# Nanobody design against a Chitinophagaceae RNA recognition motif protein

The target is an RNA recognition motif-containing protein from Chitinophagaceae, possibly just one domain of it.

Target sequence: MTIQVHNLSADMTDRQLRKIFETFGVVVTATVSRNQFNGRSNRHGLVEMLKLADGENAINSLDRSIIDGKIISVSVSNEY

The binder is a 112-residue nanobody (VHH), numbered sequentially along its chain rather than by an antibody scheme.

Starting design: EVQLVESGGGLVQAGGSLRLSCVASGIIIGNSTYAWYRQPPGNERDWVATILGNLTWYADSVKGRFTVSRDNAKNTLYLQMNSLEPEDTATYYCWDKRYEIWGQGTLVTVSS

This is the structural model for those sequences.
């Protein structure tokens, strides 16, 4: 299951994003989207979790929560 | 019935400490996101701290003075408040993101 995260803090790293989702299960990948030219965070992330149920639990527990002072949005990434 | 009940508030002098408790009933404290908020008199409710598993985040105004924790065996969340200042005066609320519920609040008054 691939999960998208919006409104991350500007200081959020791939490692921190991974640790957040590792609370819910095995994380395959966790990546903060960054501008290719200056390396600044786009404040968006993608997380791939191994198990569907773990991804669903993560969405239910994290969506609209405050992480590092920001209200984040967490949802299934639409890969039709 | 699902409830969060805060306690431990009271009157304390500046420089003092308090520990707030948030006891859950009807649910089991688990792998949700939990937060403490506070509402100063006549003001909006402000975020104080978040706890998720072993991860914690704090508002800049309380960083280094406040510690959030949980005790799953007692089904309780804690907020340890040290080095209290008059600007910490507020009603403190706990919050469970998964169930989207608030407690009734506990008043903390810090006198100079």

The site spans helical target residues (Lys19, Ile20, Thr23, Phe24, Ser61, Leu62), a strand (Arg64, Ser65, Ile66, Ile67) and loop residues (Asp63, Asp68, Gly69).

All structures and binding outcomes here are computed, not measured. Each round makes substitutions in the reference, the best binder so far, and compares the result with it.

## Round 1

If you change asparagine 54 to histidine in CDR2, predicted binding stays put. Neither side chain keeps a steady contact with the target, which probably explains the indifference. The starting design remains the reference.

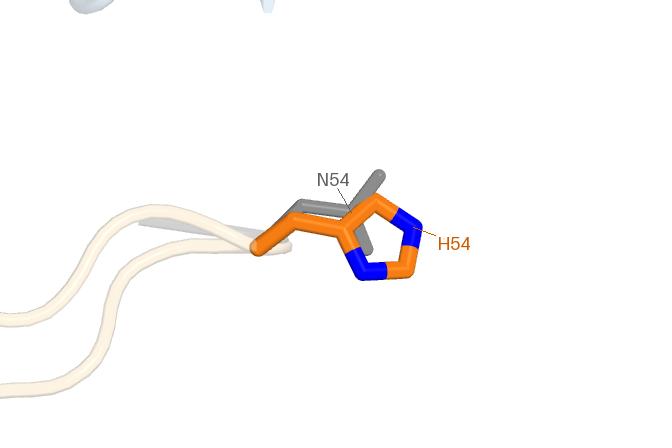
Asparagine 54 to histidine, with the old side chain gray and the new one orange; target residues, blue in these close-ups, are too distant to appear. Here and below, any dashes link polar atoms that lie close in one sampled model; the text follows the consensus of the predictions, so the two can differ.

## Round 2

For this binder, changing serine 32 to glycine and threonine 33 to serine in CDR1 hinders predicted binding. In the reference, Ser32 grazes target Ser61, while Thr33 hydrogen-bonds to that residue's backbone and rests against target Ser65. The variant cannot be placed reliably and is dropped. Losing threonine's methyl group may loosen the fit, though both positions change together.

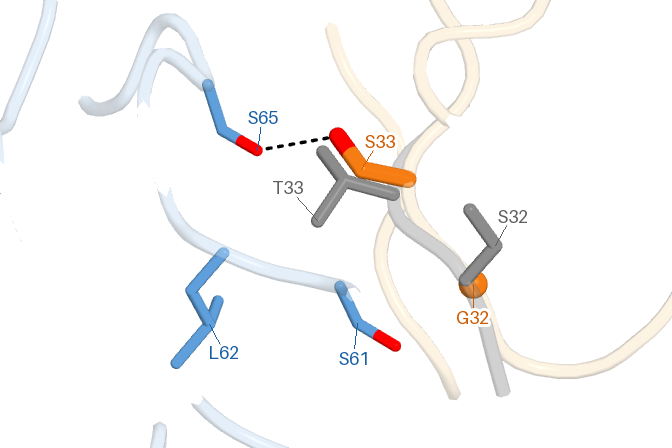
Serine 32 to glycine and threonine 33 to serine, near target Ser61, Leu62 and Ser65.

## Round 3

The threonine 33 to valine form is predicted to grip the target far more tightly. Valine keeps the contact with target Ser65 but, with a methyl replacing the hydroxyl, gives up the hydrogen bond to target Ser61. Binder Asn31 also loses its backbone bond to Ser61, and binder Tyr37 its contact with target Ile66.

These losses do not explain the gain. Possibly the position suits a small, branched, nonpolar group that sheds water more easily than a hydroxyl. This variant becomes the reference.

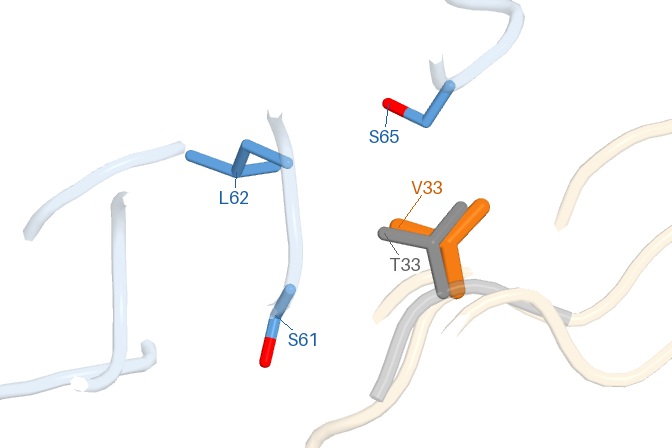
Threonine 33 to valine, beside target Ser61, Leu62 and Ser65.

## Round 4

For the variant taking threonine 50 to leucine and leucine 52 to aspartate, predicted affinity declines sharply. In the reference's CDR2, Thr50 hydrogen-bonds to the backbone of target Ile66, and Leu52 lies against target Thr23 and Phe24. Leucine's side chain cannot make that bond, and aspartate brings charge to a largely nonpolar patch. Either could explain why no dependable binding arrangement emerges. Neither is kept.

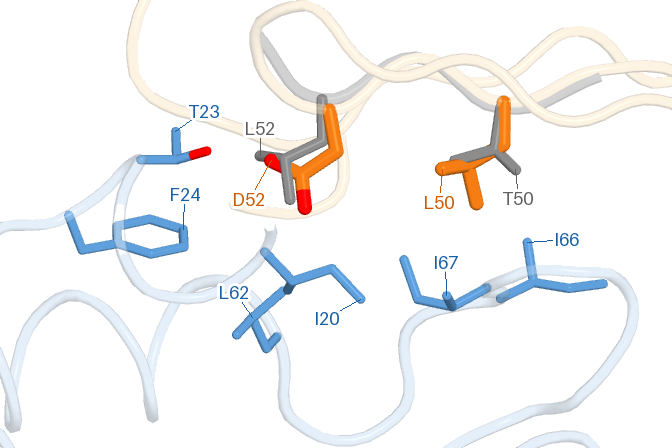
Threonine 50 to leucine and leucine 52 to aspartate, overlaid on the earlier pose near target Thr23, Phe24 and Ile66.

## Round 5

If you change leucine 55 to valine in CDR2 and arginine 98 to glutamine in CDR3, predicted binding goes down steeply. Leu55 reaches target Lys19 and Ile20, whereas the shorter valine reaches only Lys19. Gln98 loses the hydrogen bond that Arg98 makes to target Ser61. Both losses may contribute, and the reference stands.

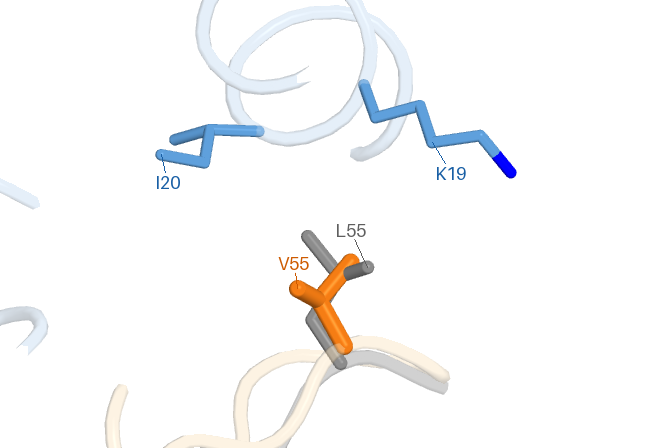
Leucine 55 to valine, beside target Lys19 and Ile20.

## Round 6

Changing threonine 50 to tyrosine and leucine 52 to glycine greatly hinders predicted binding. The model finds no trustworthy placement, and the pair is discarded. Tyrosine may be too bulky where threonine meets the backbone of target Ile66, while glycine leaves no side chain to cover target Thr23 and Phe24.

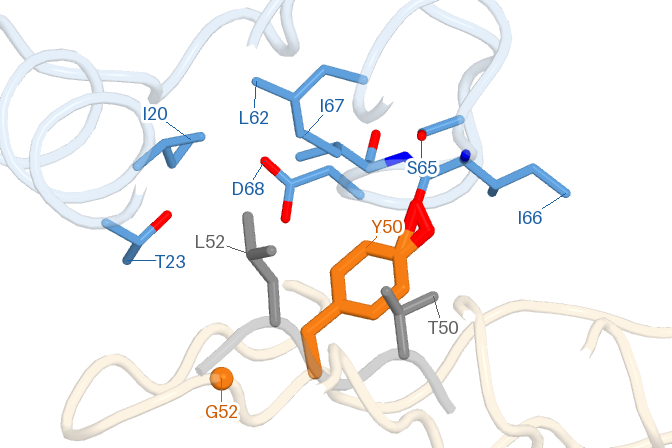
Threonine 50 to tyrosine and leucine 52 to glycine, near target Ile20, Thr23 and Ile66.

## Round 7

The form with leucine 52 to isoleucine and leucine 55 to glycine is predicted to grip far less tightly. The two leucines together cover target Lys19, Ile20, Thr23 and Phe24. Isoleucine stays nonpolar but branches closer to the backbone, and glycine removes a side chain altogether, so this cover probably suffers. The variant's position on the target is uncertain, and it is dropped.

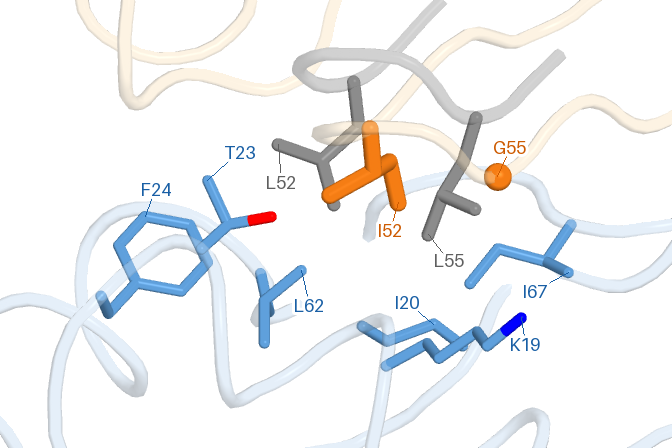
Leucine 52 to isoleucine and leucine 55 to glycine, facing target Lys19, Ile20, Thr23 and Phe24.

## Round 8

For the valine 33 to phenylalanine and arginine 98 to histidine variant, computed affinity declines sharply. No convincing complex emerges. A phenyl ring may crowd the space valine fills against target Ser65, and histidine may be too short for arginine's hydrogen bond to target Ser61. The reference is unchanged.

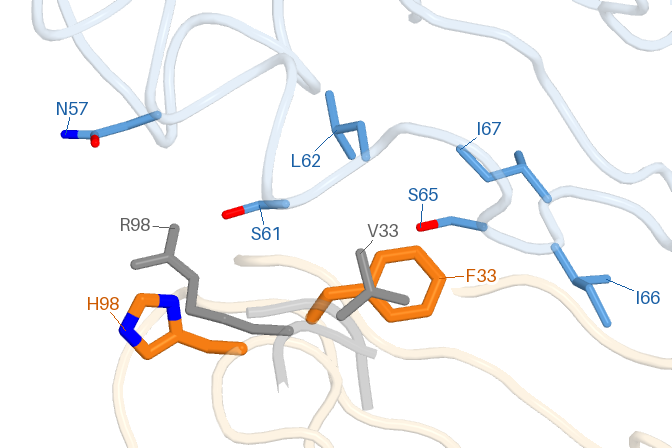
Valine 33 to phenylalanine and arginine 98 to histidine, near target Asn57, Ser61 and Ser65.

## Round 9

If you change tryptophan 57 to phenylalanine in CDR2 and arginine 98 to proline, predicted binding goes down. Phenylalanine meets the same target residues as tryptophan (Ile20, Ile67 and Asp68), though with a smaller ring. Proline loses the hydrogen bond to target Ser61 and may constrain CDR3. The cost cannot be assigned to either substitution, and both are dropped.

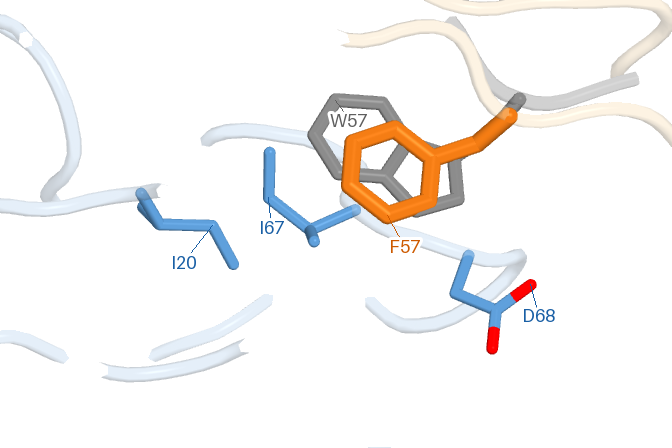
Tryptophan 57 to phenylalanine, against target Ile20, Ile67 and Asp68.

## Round 10

For this binder, leucine 52 to aspartate with lysine 97 to glutamine severely hinders predicted binding. In the reference's CDR3, Lys97 hydrogen-bonds to the backbone of target Asp63 and lies along target Arg64 and Ser65. The variant has no reliable placement and is set aside. As in round 4, a charge facing target Phe24 is a plausible cause, so glutamine's own effect remains unknown.

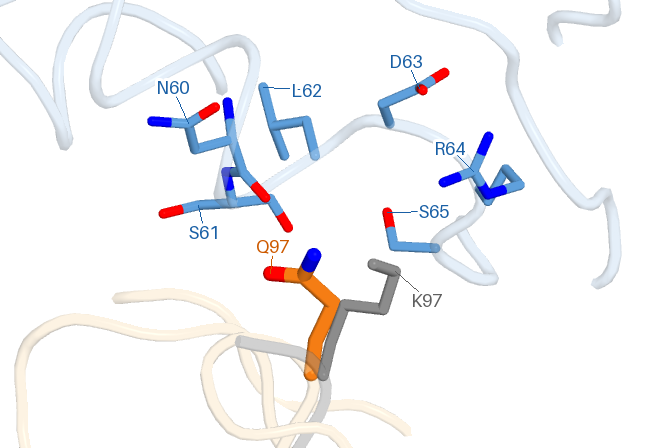
Lysine 97 to glutamine, overlaid on the earlier pose near target Asp63, Arg64 and Ser65.

## Round 11

The serine 32 to glycine form is predicted to grip about as tightly as the reference. Neither residue makes a lasting target contact. This points to Ser33 as the problem in round 2, although the background now carries Val33. The glycine is not adopted.

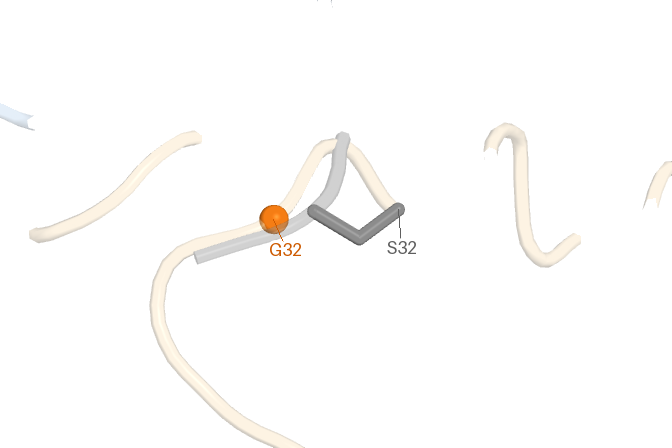
Serine 32 to glycine, with no target residue near enough to draw.

## Round 12

For the tyrosine 34 to lysine and lysine 97 to histidine variant, predicted affinity improves. Position 34, in CDR1, has no steady target contact before or after. His97 keeps lysine's contacts with target Asp63, Arg64 and Ser65, and adds a hydrogen bond to the Ser65 backbone. Being mostly neutral, histidine may also sit more comfortably beside the positive Arg64. Its effect is not isolated from that of Lys34, and both enter the reference.

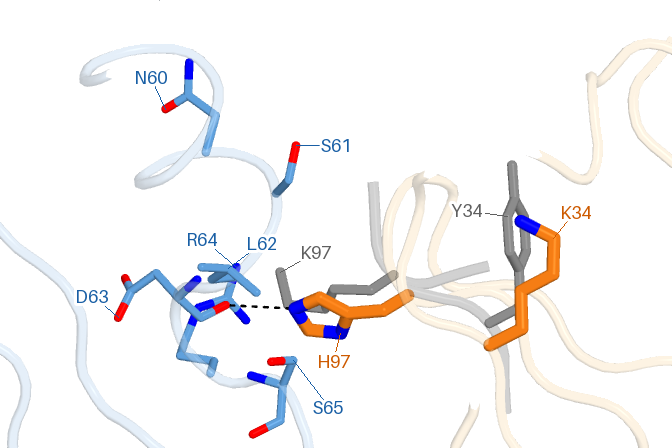
Lysine 97 to histidine and tyrosine 34 to lysine, with target Asp63, Arg64 and Ser65.

## Round 13

If you change asparagine 31 to phenylalanine and alanine 35 to glycine in CDR1, predicted binding goes down. Asn31 rests against target Thr23 and Ala35 brushes target Ile66, but neither replacement holds a contact. Binder Trp95 newly meets Ile66, apparently without making up the difference. The reference stands.

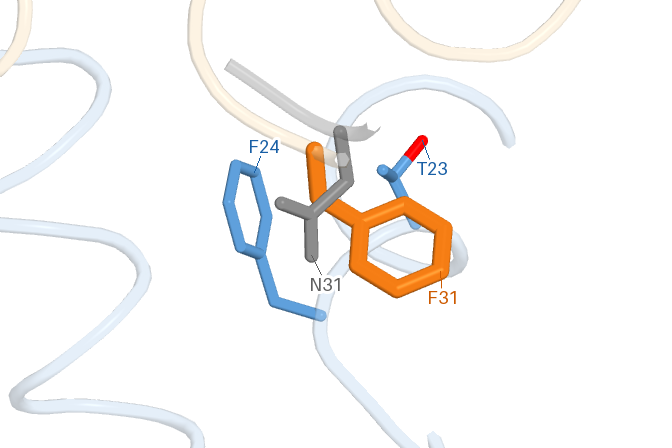
Asparagine 31 to phenylalanine, near target Thr23 and Phe24.

## Round 14

Changing glutamate 100 to aspartate in CDR3 greatly hinders predicted binding. Glu100 forms a salt bridge with target Arg64. Aspartate has the same charge but is one carbon shorter, and apparently cannot reach. Binder His97 also loses its bond to the target Ser65 backbone. New contacts, from His97 to target Ser61 and from binder Arg98 to target Asn57, do not compensate, so glutamate stays.

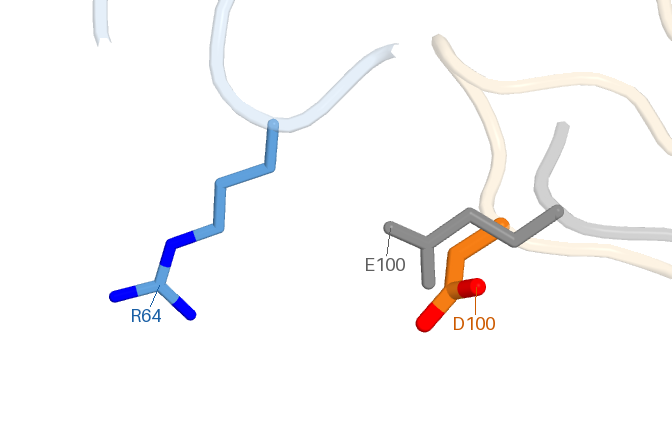
Glutamate 100 to aspartate, with target Arg64.

## Round 15

The form with isoleucine 29 to leucine in CDR1 and glycine 53 to alanine in CDR2 is predicted to grip more tightly. Position 29 has no steady target contact in either form, and Ala53 adds only a glancing one with target Thr23. The contacts explain little, though alanine may steady the loop by being less flexible than glycine. Both substitutions join the reference.

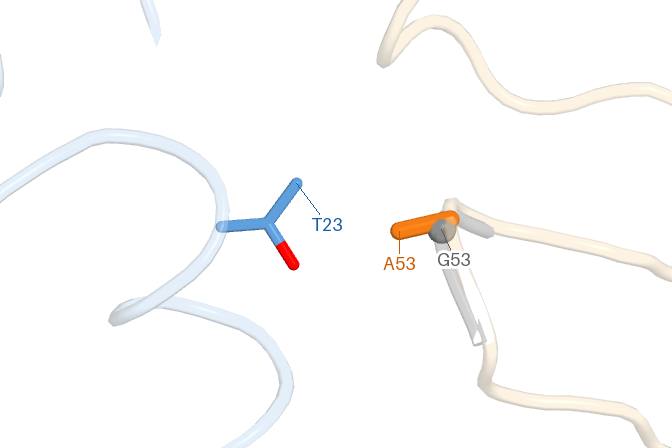
Glycine 53 to alanine, beside target Thr23.

## Round 16

For the tryptophan 57 to asparagine and glutamate 100 to tyrosine variant, predicted affinity declines sharply. The modelled placement is unreliable. Small, polar asparagine is unlikely to replace tryptophan's broad contact with target Ile20, Ile67 and Asp68. Tyrosine removes a negative charge near target Arg64, although Glu100 only skims that residue in this reference. Neither is kept.

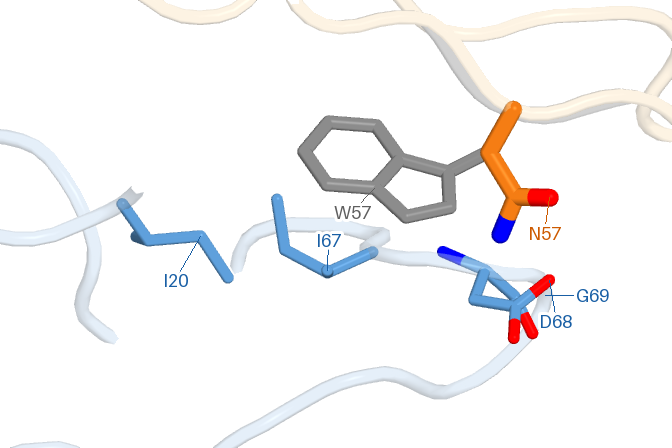
Tryptophan 57 to asparagine, overlaid on the earlier pose near target Ile20, Ile67, Asp68 and Gly69.

## The resulting design

The best design comes from round 15 and carries Leu29, Val33, Lys34, Ala53 and His97. It is predicted to bind far better than the start, with a confidently modelled interface.

Final design: EVQLVESGGGLVQAGGSLRLSCVASGIILGNSVKAWYRQPPGNERDWVATILANLTWYADSVKGRFTVSRDNAKNTLYLQMNSLEPEDTATYYCWDHRYEIWGQGTLVTVSS

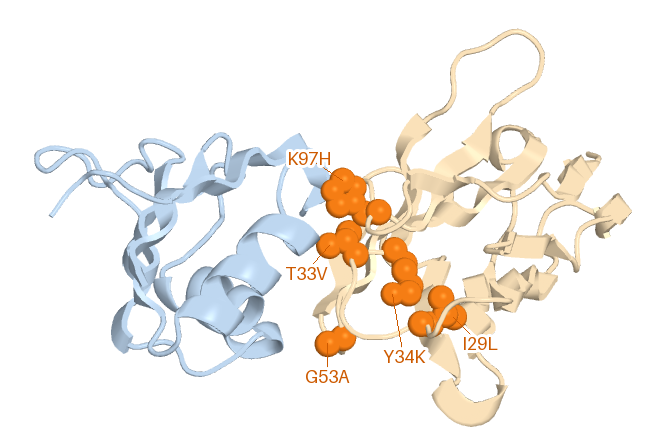
The final complex, with the target pale blue, the binder pale orange and side chains that differ from the start as orange spheres.

## What the target favors

The predictions favor nonpolar cover over the target helix: binder Leu52 on Thr23 and Phe24, Leu55 on Lys19 and Ile20, and a large aromatic, Trp57, bridging Ile20 to Ile67 and Asp68. Framework Tyr37 and Trp47 both meet target Ile66, though neither is varied.

Along the target strand, they favor a compact nonpolar Val33 against Ser65, plus side chains that hydrogen-bond to backbone: Thr50 to Ile66, and His97 to Asp63 and Ser65. Binder Asn31 adds a bond to the target Thr23 backbone. Glu100 and Arg98 look worth keeping, although neither holds a firm contact in the final model.

The predictions disfavor shortening Glu100. On the evidence of paired substitutions only, they also disfavor charge at binder position 52, smaller side chains at 52, 55 or 57, and bulky ones at 33 or 50.